Researcher: The target is a DUF4369 domain-containing protein from Christiangramia. The site spans strands and loops, mixing hydrophobic and polar side chains.

Target sequence: MKKILFFLGFVLSFNFNYAQDKLILKNGEVVTGRVTAINKSVVRIDSDDAGRVKRYTDKDIEKAIIIIDGKETEFYYKSVPFLGEVLLGEVISGKLSLYLTEYYQSGGDNIRGNYIAGGQRSMYYLKKEGEDRFFDLNYQGVLFNKFQNRVSKYLQDCSGLSKSIKAGELTLNDIHEIVKTYNECGES

Starting antibody Fv: VH: QVQLQESGPGLVKPSETLSLTCTVSGGSISNYFWSWVRQPPGKGLEWIGYIYDSENTNYNPSLKSRLTISVDMSKSQFSLTLSSATAADTAVYYCARLDQFWGSDIITYWGQGTLVTVSS VL: DIVMTQSPLSLPVTPGEPASISCRSSQSLLNSLGNSSLAWYLQKPGQSPQLLIYLASNRASGVPDRFSGSGSGTDFTLKISRVEAEDVGVYYCMQIATARSTFGQGTRLEIK

Here is the predicted structure of the unmutated complex.
């Protein structure tokens, strides 16, 4: 049975004239406009005051507030081993956290559902508290690559949840439920 | 910080088994890919194989018939054995960790390397 | 297996000048996300390899910005904008686009 995540993938194409993205800069300045691309540490924004796309990085930005599906999502830089500073949106925080960002690929939709030439795609990551690892949910490499095997193994310390994932009862479309269930695992 | 350290005999006789252990400290051994890479003296790097947990292995086909990689979770160690050693197996052996980023696999942490000489 | 071919194999450079190293794969290294599964490593004398560049063009954290990677698919380049004495060593490209990883032959960078 498909979960809430699946229905949220239907219609994501609206921009409101009054809903704007914001970059809160380290110098205290606030840049408003529409974020057009995120690529790891680099943010491109069509700034209201400049009327053109400008580039900002982790050296400039304290945090970003980006409208995703009509909803403000806060993005912070995280230090990811070997990757450096990566701008990640915090979807769920807990013992297991769910993060969102974009990456470049040929042709596709960005995290706001807009088609962009040059292929920005949404990426989801899990992170266990106390680990350096950001677990790539969209991994499609050649090493141990099935979602149900990878995620059930990663979350095996929550045995009921792990079994449900392994059996294919919960899929990537259920990621919000998976993360919430894991965070409740072991509570009395 | 994650650290990897190779250990084992530096000298192996021909036809005997080459055996090395990598001790992982400063991080978990669970849920990572662990790899061996070797470098004959004065030559380039050669990938040997990897293991994920205790079950999922992938071996260099030129070595596969003689090769075993294994994990001891309780000791935070993974190991390499290469049976029927020959002089061609003389090399510096590195243990390493593979991380998965942006849909790719990348060797990130390397041990310091240990020379194994196969000689009578 | 994917063959990785580096050129040049020996690269003497005057300090302060640029250097360029080529890596060519026998097959495309593009993954399903459109990234090229190609990394560059530096092995300094007497040391283990260290990661410089991942996914063809991304500098690993802590790597000086004088190092840059470019290319996609089968043809890749590592550039050093101004060679310094500590850049001496052997540079390797490596692919993990298949489960059977392979390295280039190495390029020895030396100071003239």
């Amino acid at each position: 049975m498909k979960k809430i995540l699946f229905f949220l993938g239907f219609v994501l194409s609206f921009n409101f004239n009054y809903a704007q993205d914001k970059l809160i800069l380290k110098n205290g300045e606030v840049v408003t406009g529409r974020v057009t691309a995120i690529n790891k540490s680099v943010v491109r924004i069509d700034s209201d005051d400049a009327g053109r796309v400008k580039r900002y990085t982790d050296k400039d930005i304290e945090k970003a507030i980006i409208i995703i599906d009509g909803k403000e999502t806060e993005f912070y830089y995280k230090s990811v081993p070997f990757l450096g500073e990566v701008l990640l949106g915090e979807v769920i925080s807990g013992k297991l956290s769910l993060y969102l960002t974009e990456y470049y690929q040929s042709g596709g939709d960005n995290i706001r559902g807009n088609y962009i030439a040059g292929g920005q795609r949404s990426m989801y990551y899990l992170k266990k508290e106390g680990e350096d690892r950001f677990f790539d949910l969209n991994y499609q490499g050649v090493l141990f690559n099935k979602f149900q095997n990878r995620v059930s193994k990663y979350l095996q310390d929550c045995s009921g949840l792990s079994k449900s994932i392994k059996a294919g009862e919960l899929t990537l479309n259920d990621i919000h439920e998976i993360v919430k269930t894991y965070n409740e695992c072991g509570e009395s | 910080q994650v650290q990897l350290q190779e250990s084992g005999p530096g000298l192996v006789k021909p036809s005997e088994t080459l055996s090395l252990t990598c001790t992982v400290s400063g991080g978990s051994i669970s849920n990572y890919f662990w790899s061996w890479v070797r470098q004959p003296p004065g030559k380039g790097l050669e990938w040997i194989g990897y293991i994920y947990d205790s079950e999922n292995t992938n071996y260099n086909p030129s070595l596969k018939s003689r090769l075993t990689i294994s994990v001891d979770m309780s000791k935070s160690q993974f190991s390499l054995t290469l049976s029927s050693a020959t002089a061609a197996d003389t090399a510096v052996y590195y243990c390493a960790r593979l991380d998965q980023f942006w849909g790719s696999d990348i060797i990130t942490y390397w041990g310091q390397g240990t020379l194994v000489t196969v000689s009578s | 297996d994917i063959v990785m071919t580096q050129s040049p194999l020996s690269l003497p450079v005057t300090p302060g000048e640029p250097a360029s190293i080529s890596c060519r794969s026998s097959q495309s290294l593009l993954n399903s996300l459109g990234n090229s599964s190609l990394a560059w490593y530096l092995q300094k004398p007497g040391q283990s390899p260290q990661l410089l560049i991942y996914l063809a063009s991304n500098r690993a954290s802590g790597v000086p910005d004088r190092f840059s990677g470019s290319g996609s698919g089968t043809d890749f380049t590592l550039k050093i904008s101004r060679v310094e004495a500590e850049d001496v060593g052997v540079y390797y490209c490596m692919q993990i686009a298949t489960a059977r990883s392979t390295f280039g032959q190495g390029t020895r960078l030396e100071i003239k």

Modeller: Every structure and binding effect here is computed, not measured. Binder residues are marked HC (heavy chain) or LC (light chain), and unmarked residues are the target's. Numbering is sequential along each chain. The parent is the best design so far.

Researcher: Do LC leucine 33 to phenylalanine and LC tyrosine 54 to histidine weaken or strengthen the grip?

Modeller: Neither, the predicted grip is essentially unchanged, so the parent stays. LC Phe33 leaves Tyr103 for Met123, Asn138 and Gln140, and its backbone hydrogen-bonds to Gln105. The smaller LC His54 only grazes Leu83, where tyrosine rested. Gain and loss may cancel.

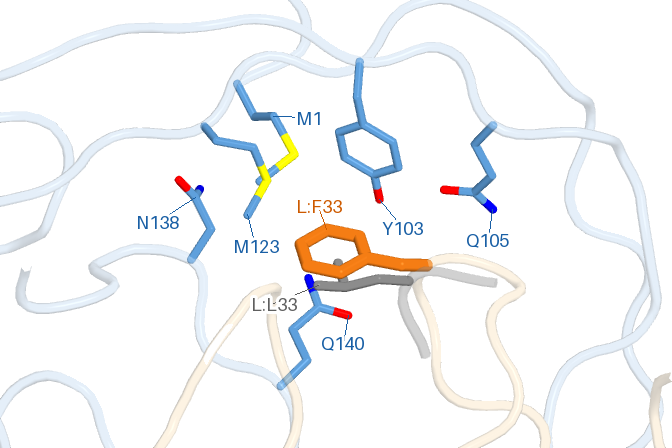
LC leucine 33 (gray) to phenylalanine (orange), with target Tyr103, Met123 and Gln140 in blue. Here and below, any dashes link polar atoms that lie close in one sampled model; the text follows the consensus of the predictions, so the two can differ.

Researcher: Would HC phenylalanine 33 to isoleucine and HC aspartate 105 to tyrosine compromise the hold?

Modeller: Yes, severely in the prediction, with no reliable placement. HC Phe33 lay against Leu143 and Phe144, while HC Asp105 hydrogen-bonded to Tyr139. A bulky ring may not fit where that short acid sat, but either replacement could be responsible.

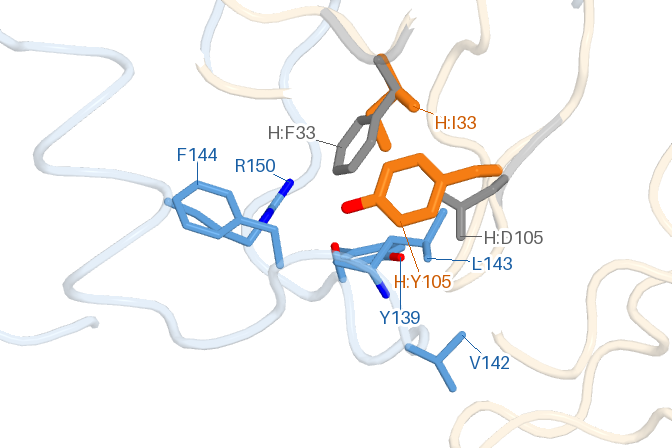
HC aspartate 105 to tyrosine and HC phenylalanine 33 to isoleucine, overlaid on the parent's pose near Tyr139 and Leu143.

Researcher: After HC glycine 103 to histidine, HC aspartate 105 to tryptophan, HC threonine 108 to methionine and LC alanine 97 to serine, how well does it bind?

Modeller: Far less well, by prediction, and its position is uncertain. The HC Gly103 backbone bonded to Asp136, HC Thr108 met Phe82, and LC Ala97 brushed Val142. Larger side chains may crowd CDR-H3, the third HC binding loop.

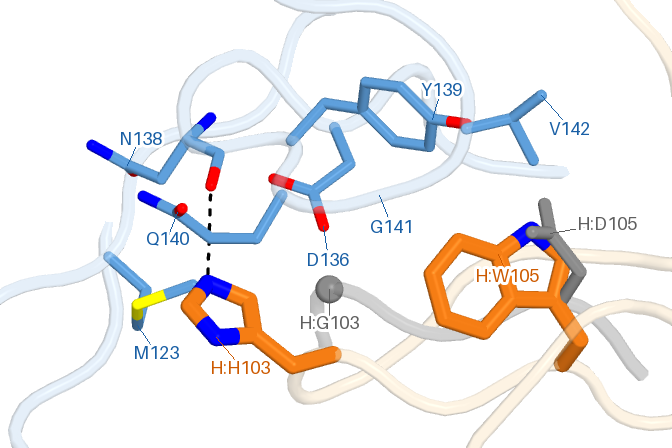
HC glycine 103 to histidine and HC aspartate 105 to tryptophan, near Asp136 and Tyr139.

Researcher: Does binding survive HC tyrosine 50 to threonine, HC serine 104 to glutamine, LC leucine 33 to threonine and LC alanine 60 to threonine intact?

Modeller: No, it is predicted to weaken. HC Thr50 loses the tyrosine's contact with Leu143, probably being too short. The binder shifts, and HC Phe33 also leaves Leu143. LC Thr33 gains a backbone bond to Tyr103, while the other replacements remain peripheral.

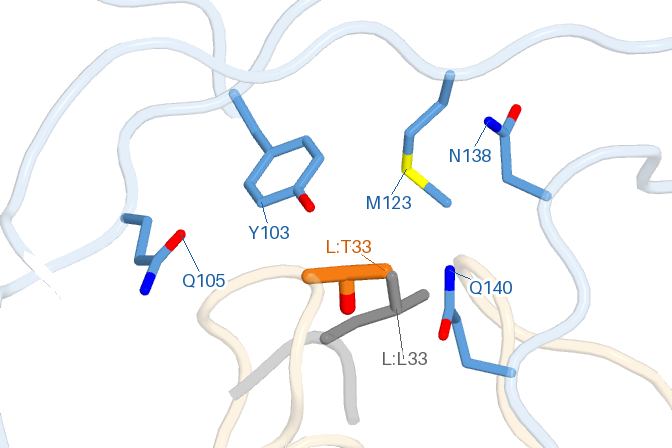
LC leucine 33 to threonine, near Tyr103 and Gln140.

Researcher: Do HC tryptophan 102 to phenylalanine and LC leucine 33 to asparagine weaken or strengthen the grip?

Modeller: They strengthen the predicted grip, and this becomes the parent. HC Phe102 keeps Lys40, Leu83, Tyr103 and the backbone bond to Asp136, trading Val86 and Tyr125 for Met123. LC Asn33 meets Gln140 and bonds through its backbone to Gln105, polar neighbours that may suit an amide. HC Glu55 gains a salt bridge to Lys153. Neither replacement can be credited alone.

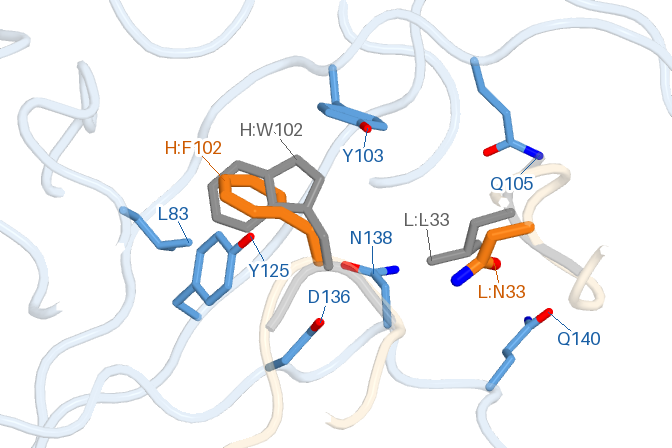
HC tryptophan 102 to phenylalanine and LC leucine 33 to asparagine, near Leu83, Tyr103 and Gln105.

Researcher: Would HC phenylalanine 101 to tyrosine, HC phenylalanine 102 to tyrosine, HC aspartate 105 to lysine and HC tyrosine 109 to phenylalanine compromise the hold?

Modeller: Yes, a large loss is predicted, with no trustworthy arrangement. The parent's rings covered Leu83 and Phe82. Reversing the charge beside Tyr139 is a plausible cause, though not isolated.

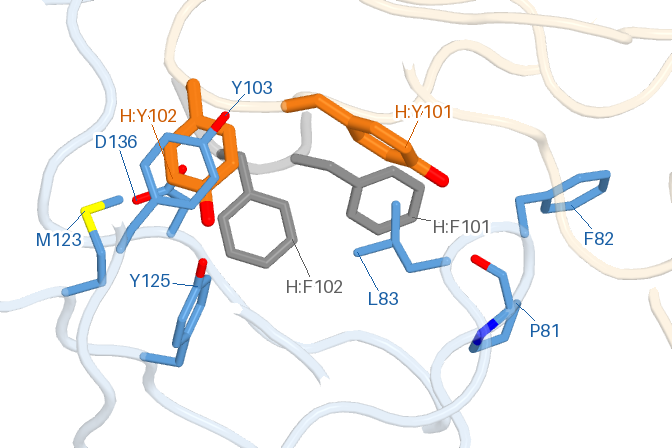
HC phenylalanines 101 and 102 to tyrosine, overlaid on the parent's pose near Leu83 and Tyr103.

Researcher: After HC threonine 108 to serine and LC alanine 99 to histidine, how well does it bind?

Modeller: Less well, by prediction. HC Ser108 still meets Phe82 despite losing a methyl group, and LC His99 contacts Leu143 more fully than alanine did. These contacts don't explain the decline.

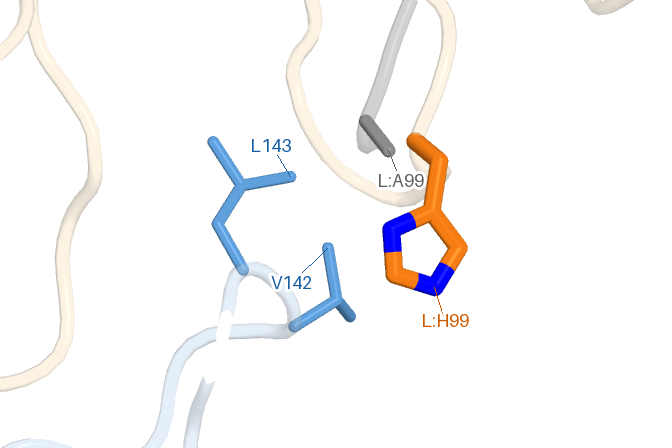
LC alanine 99 to histidine, near Val142 and Leu143.

Researcher: Does binding survive HC asparagine 31 to aspartate, HC phenylalanine 101 to tyrosine, HC threonine 108 to valine and LC asparagine 33 to tyrosine intact?

Modeller: No, predicted binding weakens greatly. HC Asp31 gains a salt bridge to Arg133, HC Tyr101 and LC Tyr33 bond to the backbones of Pro81 and Asn138 respectively, and HC Val108 keeps Phe82. However, HC Glu55 loses Lys153 and HC Leu98 loses Leu143. Burying a hydroxyl beside Val80 and Leu83 may also cost more than its bond repays.

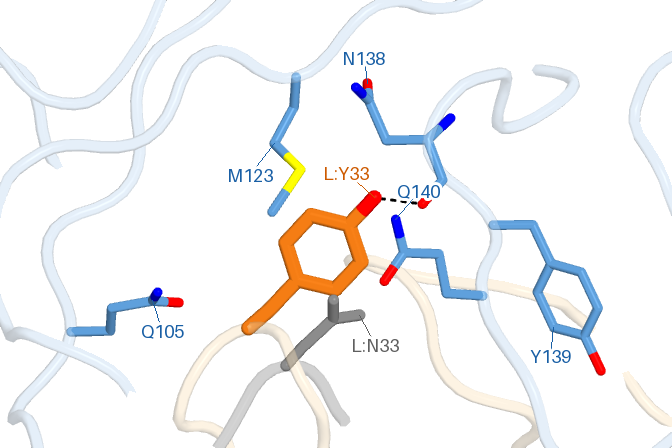
LC asparagine 33 to tyrosine, near Met123, Asn138 and Gln140.

Researcher: Do HC tyrosine 52 to proline, HC tyrosine 109 to isoleucine, LC alanine 97 to arginine and LC alanine 99 to leucine weaken or strengthen the grip?

Modeller: They weaken the predicted grip sharply, leaving the binding geometry unresolved. HC Tyr52 rested against Phe144 and Lys153, and HC Tyr109 against Phe82. Removing those rings may hurt, as may enlarging the alanines beside Val142.

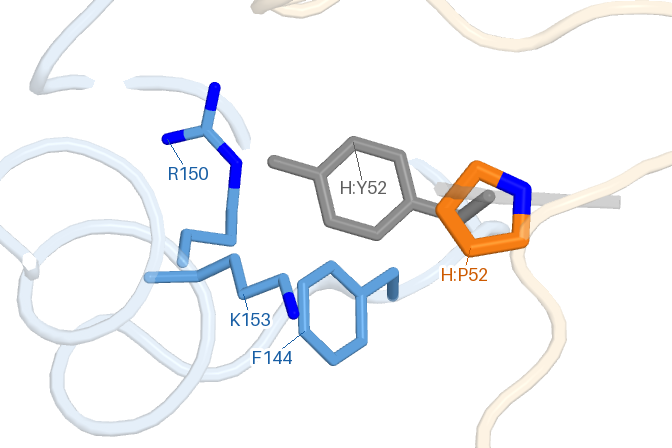
HC tyrosine 52 to proline, overlaid on the parent's pose near Phe144 and Lys153.

Researcher: Would HC phenylalanine 102 to tyrosine and LC tyrosine 54 to phenylalanine compromise the hold?

Modeller: Unlikely; the modelled hold is about the same, and the parent stays. HC Tyr102 keeps the same neighbours but loses the backbone bond to Asp136, and LC Phe54 still meets Leu83. The rings seem to matter more here than the hydroxyls.

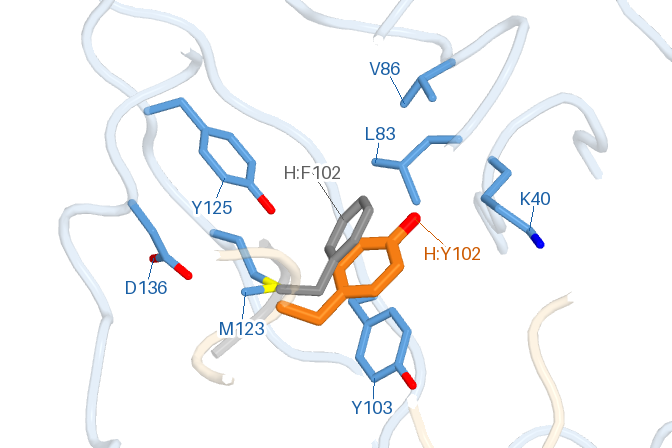
HC phenylalanine 102 to tyrosine, near Lys40, Tyr103 and Asp136.

Researcher: After HC phenylalanine 33 to tyrosine, LC asparagine 35 to tyrosine, LC serine 37 to asparagine and LC alanine 99 to proline, how well does it bind?

Modeller: Better, by prediction, and this becomes the parent. HC Tyr33 keeps Leu143 and trades Phe144 for Tyr139. LC Tyr35 lies against Tyr103, which asparagine only skimmed. LC Asn37 makes no lasting contact, and LC Pro99 brushes Val142. The binder shifts, bringing HC Phe101 onto Val86 and Tyr125, and HC Tyr50 onto Val142. This packing may outweigh losses such as the HC Gln100 bond to Arg150, but credit belongs to the set.

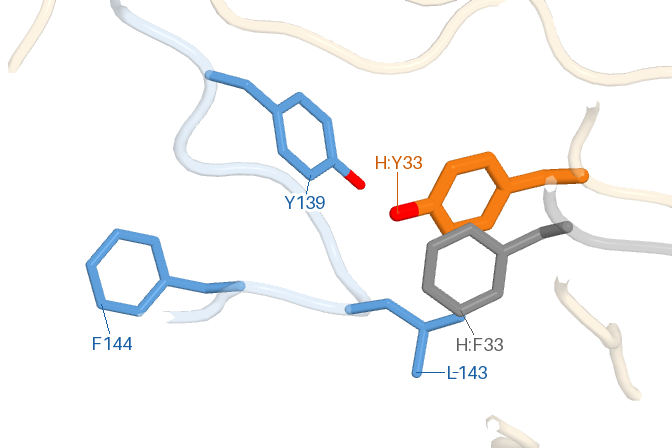
HC phenylalanine 33 to tyrosine, near Tyr139, Leu143 and Phe144.

Researcher: Does binding survive HC phenylalanine 101 to leucine and HC serine 104 to threonine intact?

Modeller: No, it is expected to weaken. HC Phe101 nestled among Val80, Leu83, Val86, Tyr125 and Phe134, whereas leucine reaches only Leu83. HC Thr104 remains marginal, so an underfilled hydrophobic pocket is the likelier cause.

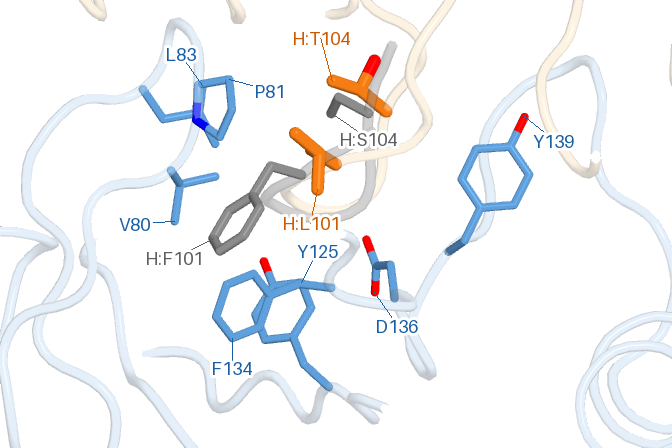
HC phenylalanine 101 to leucine and HC serine 104 to threonine, near Leu83, Phe134 and Tyr139.

Researcher: Do HC serine 30 to glutamine, HC tyrosine 32 to aspartate, HC glycine 103 to glutamine and HC aspartate 105 to arginine weaken or strengthen the grip?

Modeller: They greatly weaken the computed grip, and no dependable complex emerges. HC Tyr32 leaned on Arg133, which HC Ser30 grazed. HC Gly103 bonded to Asp136 and Gln140, and HC Asp105 to Tyr139 and Val142. Long side chains probably disrupt that close fit.

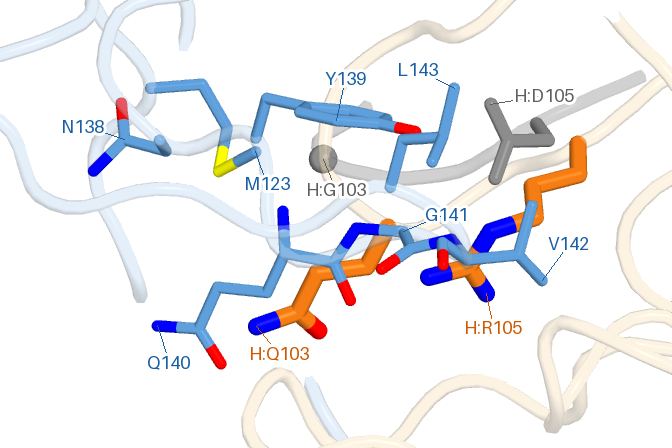
HC glycine 103 to glutamine and HC aspartate 105 to arginine, overlaid on the parent's pose near Tyr139 and Gln140.

Researcher: Would HC tyrosine 50 to asparagine, LC leucine 30 to tyrosine, LC glycine 34 to aspartate and LC proline 99 to isoleucine compromise the hold?

Modeller: Yes, the predicted hold loosens. HC Asn50 loses Val142 and Leu143. LC Tyr30 trades a backbone bond with Ile111 for a bond to Ser106, LC Asp34 skims Arg121, and LC Ile99 settles against Val142. HC Gly103 and HC Asp105 lose their bonds to Gln140 and Val142, which may add to the cost.

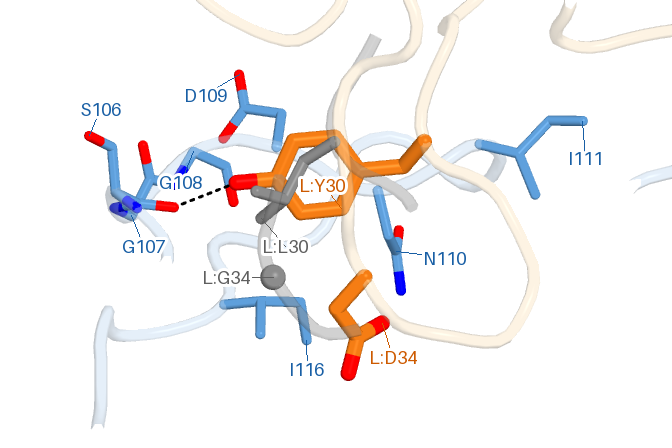
LC leucine 30 to tyrosine and LC glycine 34 to aspartate, near Ser106, Gly108 and Ile111.

Researcher: Which design is best overall?

Modeller: The predicted best carries HC Tyr33 and HC Phe102, with LC Asn33, LC Tyr35, LC Asn37 and LC Pro99: VH: QVQLQESGPGLVKPSETLSLTCTVSGGSISNYYWSWVRQPPGKGLEWIGYIYDSENTNYNPSLKSRLTISVDMSKSQFSLTLSSATAADTAVYYCARLDQFFGSDIITYWGQGTLVTVSS VL: DIVMTQSPLSLPVTPGEPASISCRSSQSLLNSNGYSNLAWYLQKPGQSPQLLIYLASNRASGVPDRFSGSGSGTDFTLKISRVEAEDVGVYYCMQIATPRSTFGQGTRLEIK

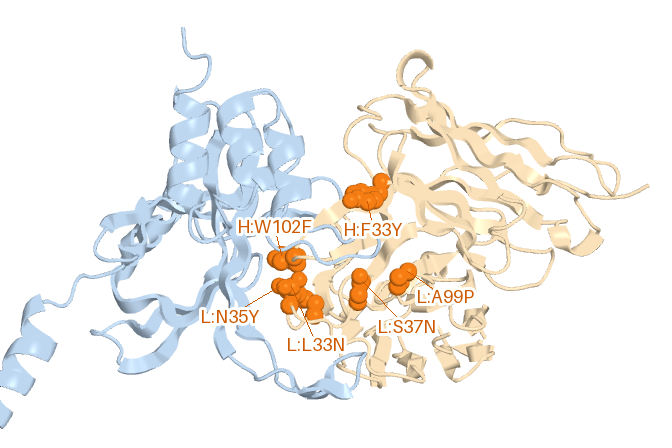
The final complex, target pale blue and binder pale orange, with side chains changed from the start as orange spheres.

Researcher: What does this target want from a binder?

Modeller: The predictions favor rings on its hydrophobic patches: HC Phe101 in the pocket around Leu83, phenylalanine or tyrosine at HC 102, HC Tyr33 and HC Tyr50 against Leu143, HC Tyr109 on Phe82, and LC Tyr35 on Tyr103. They also favor compact HC Gly103 and HC Asp105 hydrogen-bonding along the loop from Asp136 to Val142, and acidic HC Glu55 opposite Lys153.

They disfavor bulk at HC 103, bulk or positive charge at HC 105, shortening HC Tyr50, and replacing HC Phe101 or HC Thr108. Every trial combines replacements, so these preferences remain inferences.